# Supplementary Note: Substitutions in a Nanobody Against Alpha-Ribazole Phosphatase

## The site and the starting binder

A single lysine, on a helix otherwise rich in greasy side chains, stands at the centre of this site. The target is alpha-ribazole phosphatase from Eubacteriales, and the binder is a nanobody of 115 residues. Every structure and every binding effect described here is a model's prediction, not a measurement, and experiments might disagree.

Target sequence: MMIYLVRHGEIDTGKSKRYIGQVDLPLTSTGIEQTMKLRDRLAGVKLAGIYCSDLNRSFITAKIIALAHQISPVASVDLREISLGEWEGRSFEEIRRNFPVEFARRGANLAGYVPTGGESFADFSDRIMAAFNRLVAGTDGDLLFVGHAGVNRAIISHLLGMPLNNIFQICQDYACLNILCRDLCRDKERYRLKLLNSTEHLEF

Starting binder sequence: QVQLQESGGGLVQAGGSLRLSCAVSGIPTSSATNYWYRQAPGKQRELVAIILPSGITVYADSAKGRFTISRDNTKNTVYLQMDNLKPEDTAVYYCNAFYEHREYWGQGTQVTVSS

Predicted starting complex, target first:
């Protein structure tokens, strides 16, 4: 079983890095272009299912890819990006300046820290892996997940046994492609990472 | 209450043109992503065209160059101009919108292209 895991196309986060989380930002025109190139790269793949979150950037990316397939995407709230609560929409610098203790606490314990109204990475990873495992078990054939950077990082880090505090060591560029191979060997699931953060389709 | 109502379908000769309309109420077309789908007899429903709130349009290969999705935000209406119609374009055409995490469907309008 092949599992294709992609990140949505480019969104406009402004000139400085911002905590986006579940803020429902649209794709840019560049993001649409990237998504069309991703569609073309995946057009020859036979898919049994296409899954995405219900956030607009994920849903429209999935819809554009589906133009080359005979499958409608299925959106799930359980595949949403990490909720960052009251940090959403604010720049890293703004949070560092106005909430320096909270900023440092999260930096010291990425896995366990919970922004007010949001999720820890540990709780987020549990939510994502529960949804991922359910959808994989419920489908016979190759799958596409149109995820978010955090979602893809959570899946890849979990399947490779990486500590959650290292999750940002996994690069996830806009419209990147990752490929996992799932094998049932002696009734045990085994995942292999075959491709990480490929953007080769964006160069053509 | 959100409602999408298609109109403009009918019987047309191959090589002809039709313009489908989707009257949208309850959500603004300026802020929604709007789609046209079609479902031919015995086939699965397929996406034909997309128009984003920004006005960017995307088409399936089968529609590119022949179909044009557009909208009039002052009338809150989405259109599909279909030119050079082929018998393979025979289907029920559905208007669809995505707005605030929800997907909405119209009832569909039949397009029949005779050879």
């Amino acid at each position: 079983m092949m599992i294709y895991l992609v990140r949505h196309g480019e969104i406009d986060t402004g000139k400085s890095k911002r905590y986006i989380g579940q803020v429902d930002l649209p794709l840019t025109s560049t993001g649409i272009e990237q998504t069309m190139k991703l569609r073309d790269r995946l057009a020859g793949v036979k898919l049994a299912g296409i899954y995405c979150s219900d956030l607009n950037r994920s849903f429209i990316t999935a819809k554009i890819i589906a133009l080359a397939h005979q499958i409608s995407p299925v959106a799930s709230v359980d595949l949403r990006e990490i909720s960052l609560g009251e940090w959403e929409g604010r720049s890293f610098e703004e949070i560092r300046r106005n909430f320096p203790v909270e900023f440092a606490r999260r930096g010291a314990n990425l896995a366990g820290y919970v922004p007010t109204g949001g999720e820890s990475f540990a709780d987020f990873s549990d939510r994502i892996m529960a949804a991922f495992n359910r959808l994989v078990a419920g489908t016979d054939g190759d799958l596409l997940f149109v995820g978010h950077a955090g979602v893809n990082r959570a899946i890849i880090s979990h399947l490779l046994g990486m500590p959650l505090n290292n999750i940002f060591q996994i690069c996830q560029d806009y419209a990147c492609l990752n490929i996992l191979c799932r094998d049932l060997c002696r009734d045990k699931e085994r995942y292999r990472l075959k491709l990480l953060n490929s953007t080769e389709h964006l160069e053509f | 209450q959100v409602q999408l109502q298609e109109s403009g379908g009918g019987l047309v000769q191959a090589g002809g043109s039709l313009r489908l309309s989707c009257a949208v109420s309850g959500i603004p077309t300026s802020s929604a992503t709007n789609y046209w789908y079609r479902q031919a007899p015995g086939k699965q429903r397929e996406l034909v065209a997309i128009i984003l709130p920004s006005g960017i349009t995307v088409y399936a290969d089968s529609a590119k160059g022949r179909f044009t999705i557009s909208r009039d935000n002052t009338k809150n209406t989405v259109y599909l101009q279909m030119d050079n119609l082929k018998p393979e374009d025979t289907a029920v055409y559905y208007c669809n919108a995505f707005y605030e995490h929800r997907e909405y469907w119209g009832q569909g309008t039949q397009v029949t292209v005779s050879s």

Residues are numbered sequentially along each chain, not by an antibody scheme. The lysine is target Lys63. In the starting model, binder Tyr35 (CDR1), Tyr37 and Leu47 (both framework) and Ile50 (CDR2) pack against it, and Glu103 (CDR3) forms a salt bridge with it. Beside it, CDR2 residues Ile50, Leu52, Ile56 and Val58 cover a hydrophobic surface that includes target Ile32, Met36, Ile60, Ile64 and Leu67. At the other edge, CDR3 residues Phe98 and His101 reach target Asp24, Asp54, Asn56 and Phe59.

Each variant below is compared with the parent, meaning the best design up to that point.

## Valine in place of Ile50, isoleucine in place of Tyr59, aspartate in place of Phe98

Three substitutions enter the starting design together. In the parent, Ile50 packs on target Ile60, Lys63 and Ile64, Tyr59 (CDR2) makes marginal contact with Arg39 and Leu67, and Phe98 packs on Asn56 and Phe59. Swap in all three and the binder is predicted to end up far weaker, so the starting design remains the parent. The model finds no reliable placement for the new side chains. One likely contributor is the negative charge of aspartate, which is poorly suited to a place beside target Phe59, but the three effects cannot be separated here.

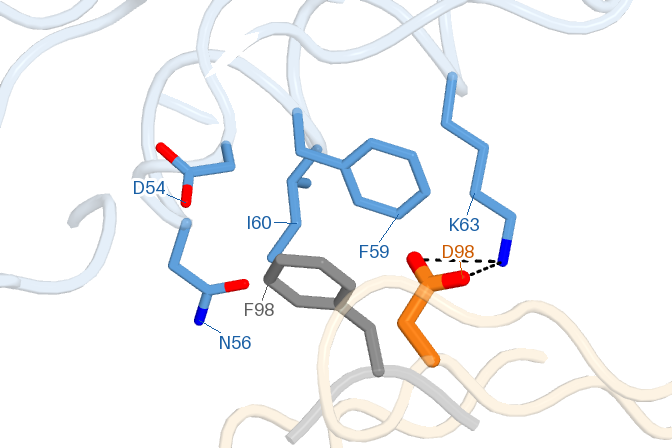
Close-up of aspartate in place of Phe98 near target residues Asp54, Asn56, Phe59, Ile60 and Lys63, with the old side chain gray, the new one orange and the target blue. Here and below, any dashes link polar atoms that lie close in one sampled model; the text counts only contacts that most of the models share.

## Isoleucine in place of Val58

Val58, in CDR2, packs on target Met36, Ile64 and Leu67. The isoleucine variant shows improved predicted binding to the target and becomes the parent. Ile58 now packs on Ile32 and Ile64. A plausible reason is that the larger hydrophobic side chain buries more greasy surface among these neighbours.

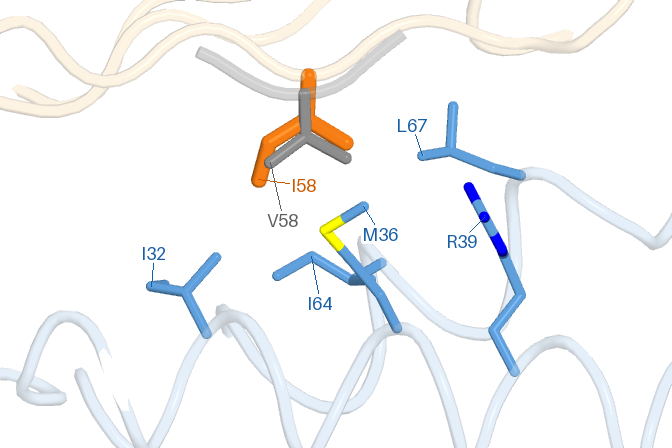
Close-up of isoleucine in place of Val58 near target residues Ile32, Met36, Arg39, Ile64 and Leu67.

## Leucine in place of Ile50

In the new parent, Ile50 packs on target Lys63 and Ile64. All told, the leucine variant is predicted to bind the target far more weakly, and the parent is kept. Leu50 holds no lasting contact with the target. Leucine and isoleucine match in size and greasiness, so the difference probably lies in shape: the position seems to favour a side chain branched close to the backbone.

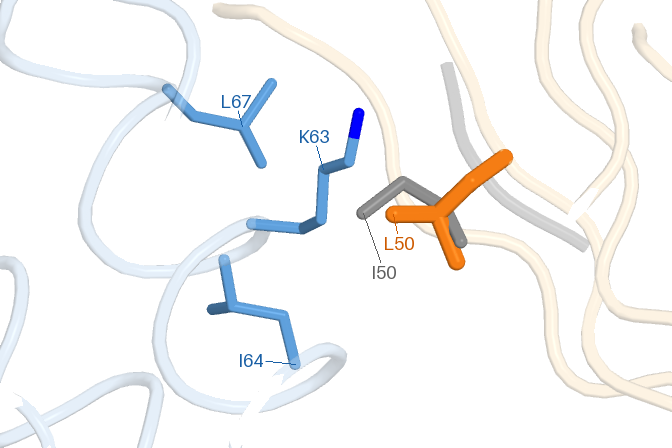
Close-up of leucine in place of Ile50 near target residues Lys63, Ile64 and Leu67.

## Aspartate in place of Ile50, valine in place of Leu52, tyrosine in place of His101

Here Ile50 again packs on Lys63 and Ile64, Leu52 packs on target Ile32 and Ile60, and His101 packs on Asp24 and Asp54 while its side chain hydrogen-bonds to the backbone of Asp54. Scoring of the triple variant against the target places it far below the parent in predicted binding, and the parent is unchanged. None of the three new residues has a dependable modelled position. Aspartate puts a charge where a hydrophobic side chain met Ile64, which may well hurt, but the shares of the other two substitutions stay unknown.

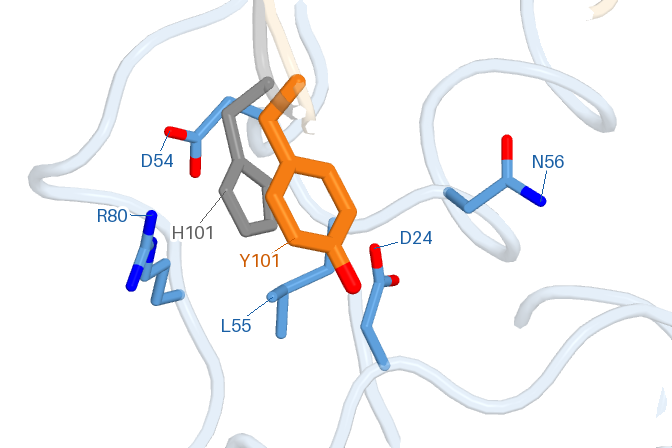
Close-up of tyrosine in place of His101, laid onto the earlier design's pose, near target residues Asp24, Asp54, Leu55, Asn56 and Arg80.

## Alanine in place of Phe98

This substitution tests Phe98 alone, where the ring packs on target Asn56 and Phe59. Swap in alanine and the binder is expected to end up weaker, so the parent stays. Ala98 makes only slight contact with Phe59. The likely reason is simple loss of size, since alanine cannot replace the hydrophobic, aromatic surface of phenylalanine.

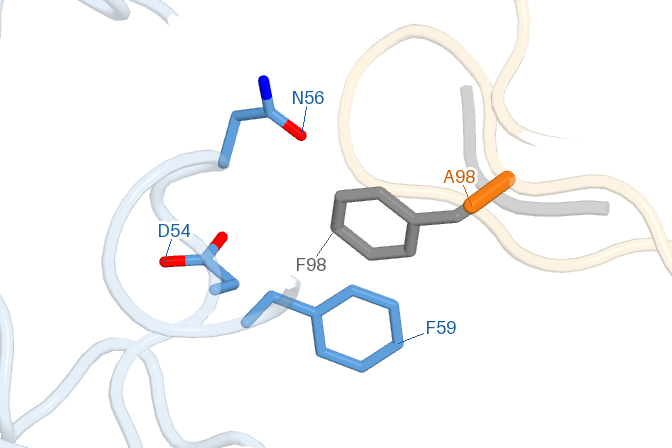
Close-up of alanine in place of Phe98 near target residues Asp54, Asn56 and Phe59.

## Threonine in place of Ile58

Ile58 packs on target Ile32 and Ile64. The threonine variant shows greatly reduced predicted binding to the target, and the parent is retained. Thr58 gains a hydrogen bond to target Arg39 and packs on Leu67, yet gives up both isoleucine contacts. The new polar contact apparently does not repay the lost hydrophobic packing.

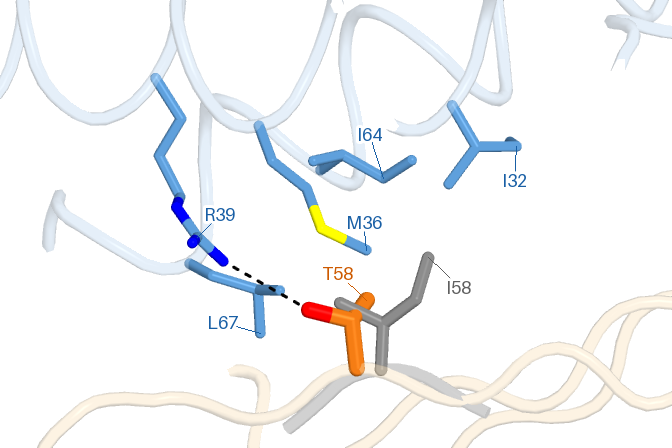
Close-up of threonine in place of Ile58 near target residues Ile32, Met36, Arg39, Ile64 and Leu67.

## Proline in place of Tyr35, proline in place of Ile50, alanine in place of Phe98

Tyr35 packs on Lys63, Ile50 on Lys63 and Ile64, and Phe98 on Asn56 and Phe59. All told, the triple variant is predicted to bind the target far more weakly, and the parent stands. No trustworthy placement emerges for any of the new residues. Alanine at 98 is already unfavourable by itself, though by a smaller margin, so one or both prolines probably add to the loss. Proline's rigid ring may disturb the loops that carry it.

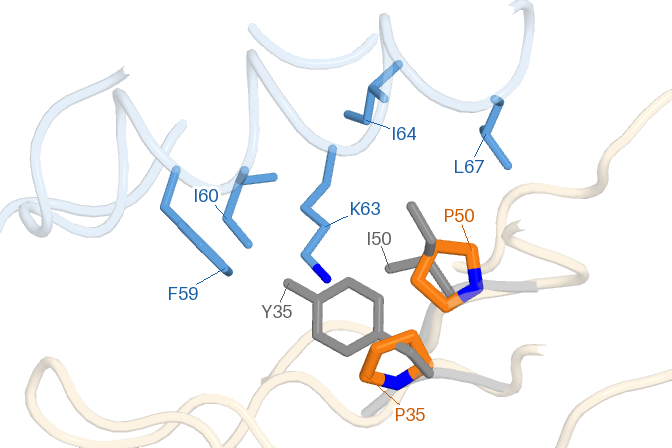
Close-up of proline in place of Tyr35 and of Ile50, laid onto the earlier design's pose, near target residues Phe59, Ile60, Lys63, Ile64 and Leu67.

## Tryptophan in place of Tyr35

Tyr35 packs on target Lys63. Scoring of the tryptophan variant against the target places it far below the parent in predicted binding, so the parent does not change. Trp35 packs on both Phe59 and Lys63, while nearby Leu52 loses its packing on Ile60. The larger ring may crowd its surroundings, but the contacts alone do not account for so large a drop.

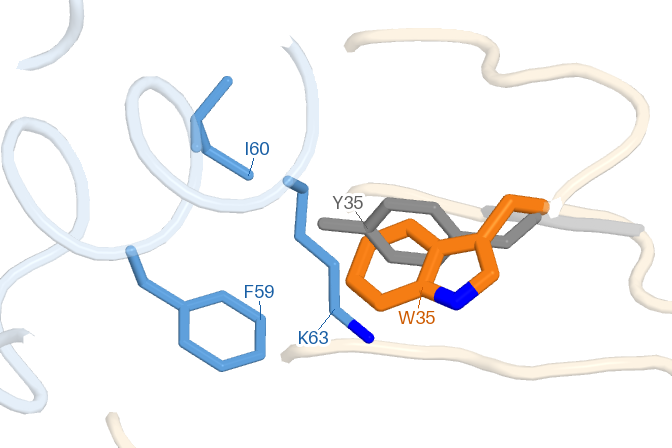
Close-up of tryptophan in place of Tyr35 near target residues Phe59, Ile60 and Lys63.

## Leucine in place of Glu103

Glu103, in CDR3, forms the salt bridge with target Lys63. Swap in leucine and the binder is predicted to end up far weaker; the parent is kept. Leu103 has no reliable modelled position. Leucine is uncharged and cannot pair with the lysine, which is the probable cause.

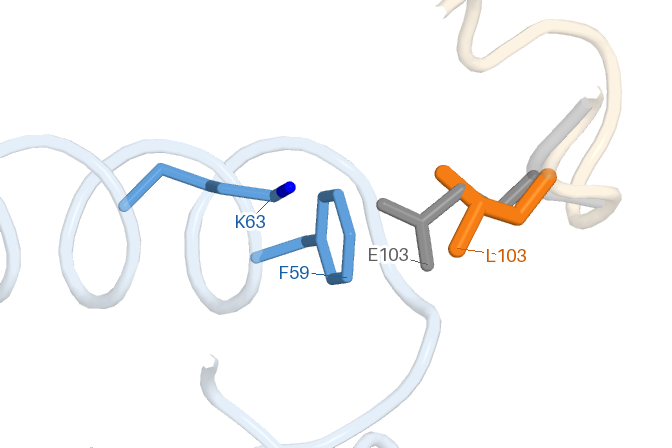
Close-up of leucine in place of Glu103, laid onto the earlier design's pose, near target residues Phe59 and Lys63.

## Isoleucine in place of Tyr59

Tyr59 lies at the margin of the interface, grazing target Arg39 and Leu67. The isoleucine variant shows greatly reduced predicted binding to the target, and the parent remains. Ile59 keeps no steady contact. So slight an original contact does not explain the size of the effect, and the cause is left open.

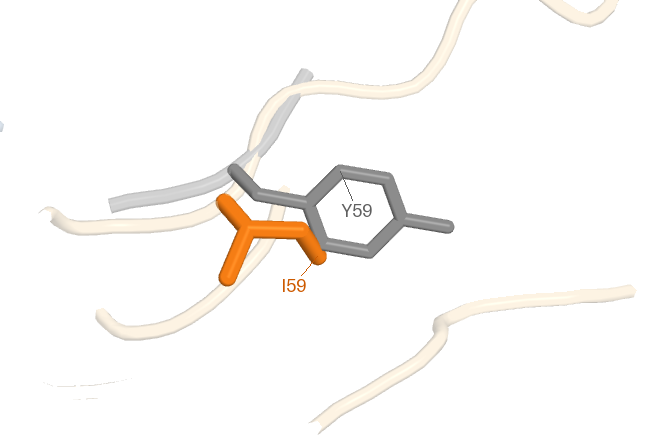
Close-up of isoleucine in place of Tyr59, with no target residue close enough to be drawn.

## Isoleucine in place of Tyr35

Position 35 is revisited, with Tyr35 still packing on Lys63. All told, the isoleucine variant is predicted to bind the target more strongly, and it becomes the parent. Ile35 also packs on Lys63. Elsewhere, Ile58 gains packing on Met36, while Leu52 loses Ile60 and His101 loses its packing on Asp54. This mixed balance gives no clear reason for the gain.

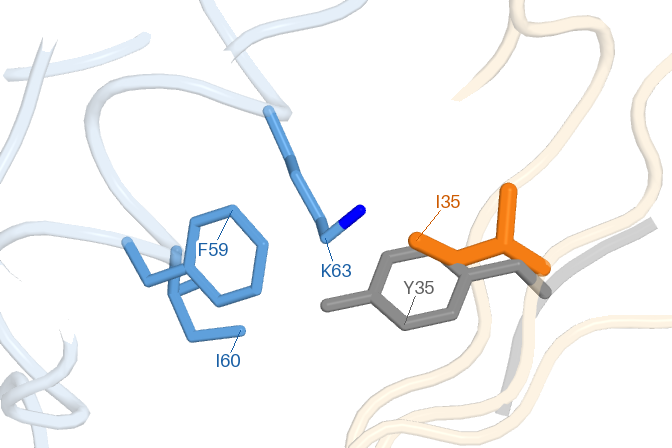
Close-up of isoleucine in place of Tyr35 near target residues Phe59, Ile60 and Lys63.

## Leucine in place of Ile58

In this parent, Ile58 packs on target Met36, Ile64 and Leu67. Scoring of the leucine variant against the target places it above the parent in predicted binding, and it is carried forward. Leu58 packs on Met36 and Ile64. Binder Asp61 gains a salt bridge with target Arg39, and Phe98 gains packing on Ile60, whereas His101 loses its hydrogen bond to the Asp54 backbone. The new charge pairing may contribute to the gain.

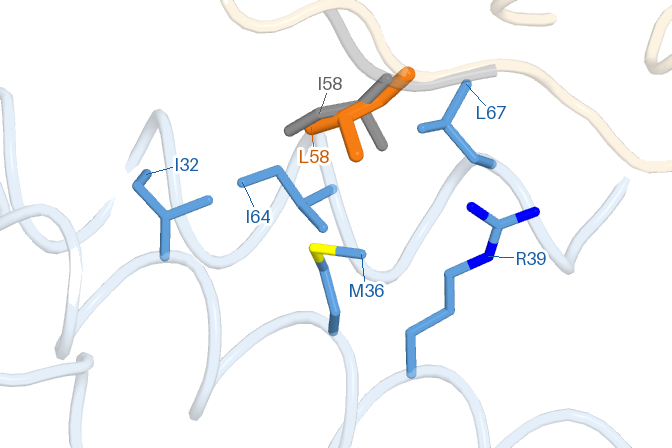
Close-up of leucine in place of Ile58 near target residues Ile32, Met36, Arg39, Ile64 and Leu67.

## Leucine in place of Ile35, leucine in place of Tyr59, methionine in place of Phe98

Ile35 packs on Lys63, the backbone of Tyr59 hydrogen-bonds to target Arg39, and Phe98 packs on Asn56, Phe59 and Ile60. Swap in all three and the binder is predicted to end up weaker, leaving the parent in place. Leu35 still packs on Lys63, Leu59 just grazes Arg39 and Leu67, and Met98 packs on Phe59, Ile60 and Lys63 but not Asn56. Loss of the aromatic ring at 98 may matter, though the trio cannot be untangled.

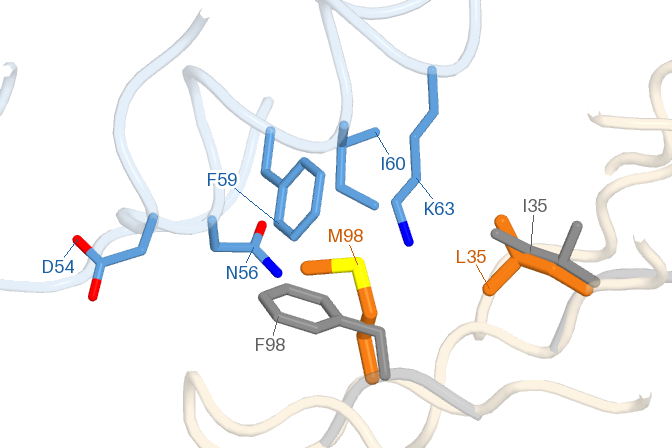
Close-up of methionine in place of Phe98 and leucine in place of Ile35 near target residues Asp54, Asn56, Phe59, Ile60 and Lys63.

## Tyrosine in place of Ile35

This substitution restores the original residue at 35, now alongside Leu58. Ile35 packs on Lys63. The tyrosine variant shows greatly reduced predicted binding to the target, and the parent holds. Tyr35 packs on Lys63 as well, but backbone hydrogen bonds from Arg45 to target Ser72 and from Tyr59 to Arg39 disappear. Those losses may explain part of the drop.

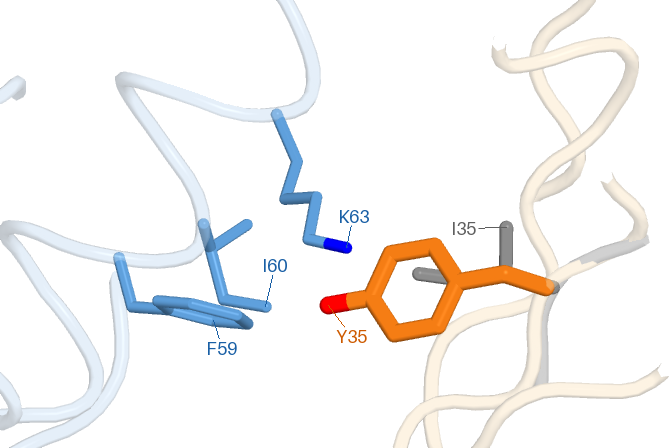
Close-up of tyrosine in place of Ile35 near target residues Phe59, Ile60 and Lys63.

## Serine in place of Thr33, tyrosine in place of Ile35, aspartate in place of Glu100

Thr33 (CDR1) packs on target Ile60, Ile35 packs on Lys63, and Glu100 (CDR3) has no steady target contact. All told, the triple variant is predicted to bind the target more strongly and becomes the parent. Tyr35 now packs on Phe59 as well as Lys63, Glu46 hydrogen-bonds to Gln70, and Leu52 packs on Ile60. Ser33 only brushes Ile60, and Asp100 still lacks steady contact. The same two backbone hydrogen bonds are lost as with tyrosine alone, so they cannot be decisive. Serine, aspartate or both seem to make tyrosine acceptable, but which one is unresolved.

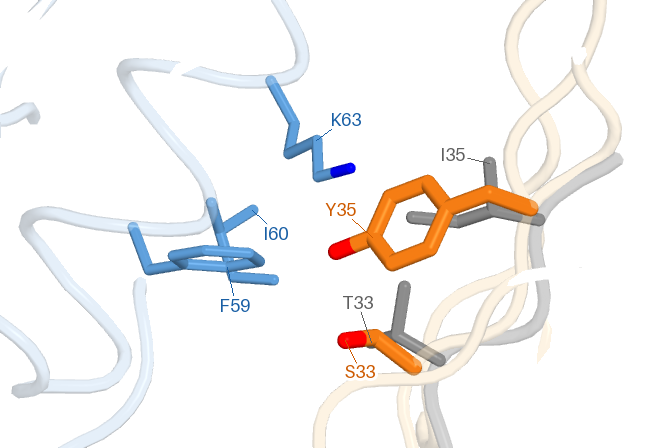
Close-up of tyrosine in place of Ile35 and serine in place of Thr33 near target residues Phe59, Ile60 and Lys63.

## The final design

This last variant is the overall best, predicted to bind far more strongly than the starting design. It differs from the start by Ser33, Leu58 and Asp100, with tyrosine back at 35.

Final binder sequence: QVQLQESGGGLVQAGGSLRLSCAVSGIPTSSASNYWYRQAPGKQRELVAIILPSGITLYADSAKGRFTISRDNTKNTVYLQMDNLKPEDTAVYYCNAFYDHREYWGQGTQVTVSS

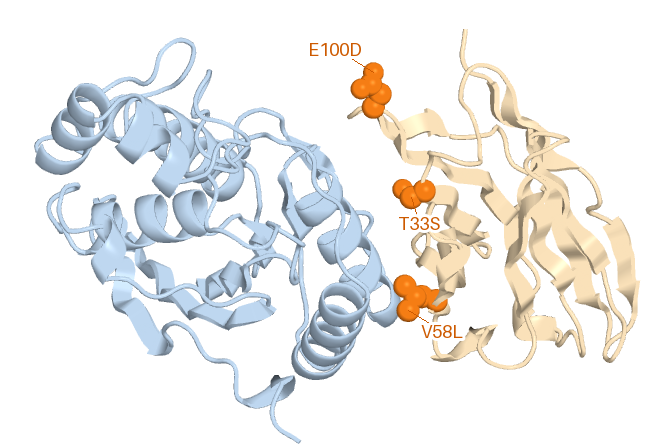
The whole final complex, with the target pale blue, the binder pale orange and the side chains that differ from the start shown as orange spheres.

## What this target wants from a binder

The predictions favor an acid facing target Lys63: Glu103 fills that role, and leucine there is costly. Position 98 favors a large aromatic side chain against Phe59 and Asn56; alanine weakens the prediction, while aspartate and methionine fail only in company. Position 50 favors isoleucine against Lys63 and Ile64, since even leucine is poorly tolerated.

Position 58 favors a sizeable hydrophobic side chain beside Met36 and Ile64. Isoleucine improves on valine, and leucine on isoleucine, whereas threonine is strongly disfavored. Position 35 depends on context: isoleucine and tyrosine each appear in improved designs, but tryptophan does not suit it. Tyr59 is best kept, despite its slight contact. Leu52 and His101 make useful-looking contacts, but they are never changed alone, so their individual worth is unproven.

The features to avoid are polar replacements within the hydrophobic CDR2 patch, loss of the charge opposite Lys63, and trimming of the aromatic residue at 98. Binder Lys64 also sits near target Arg39 in the final model, a pairing of like charges that remains untested.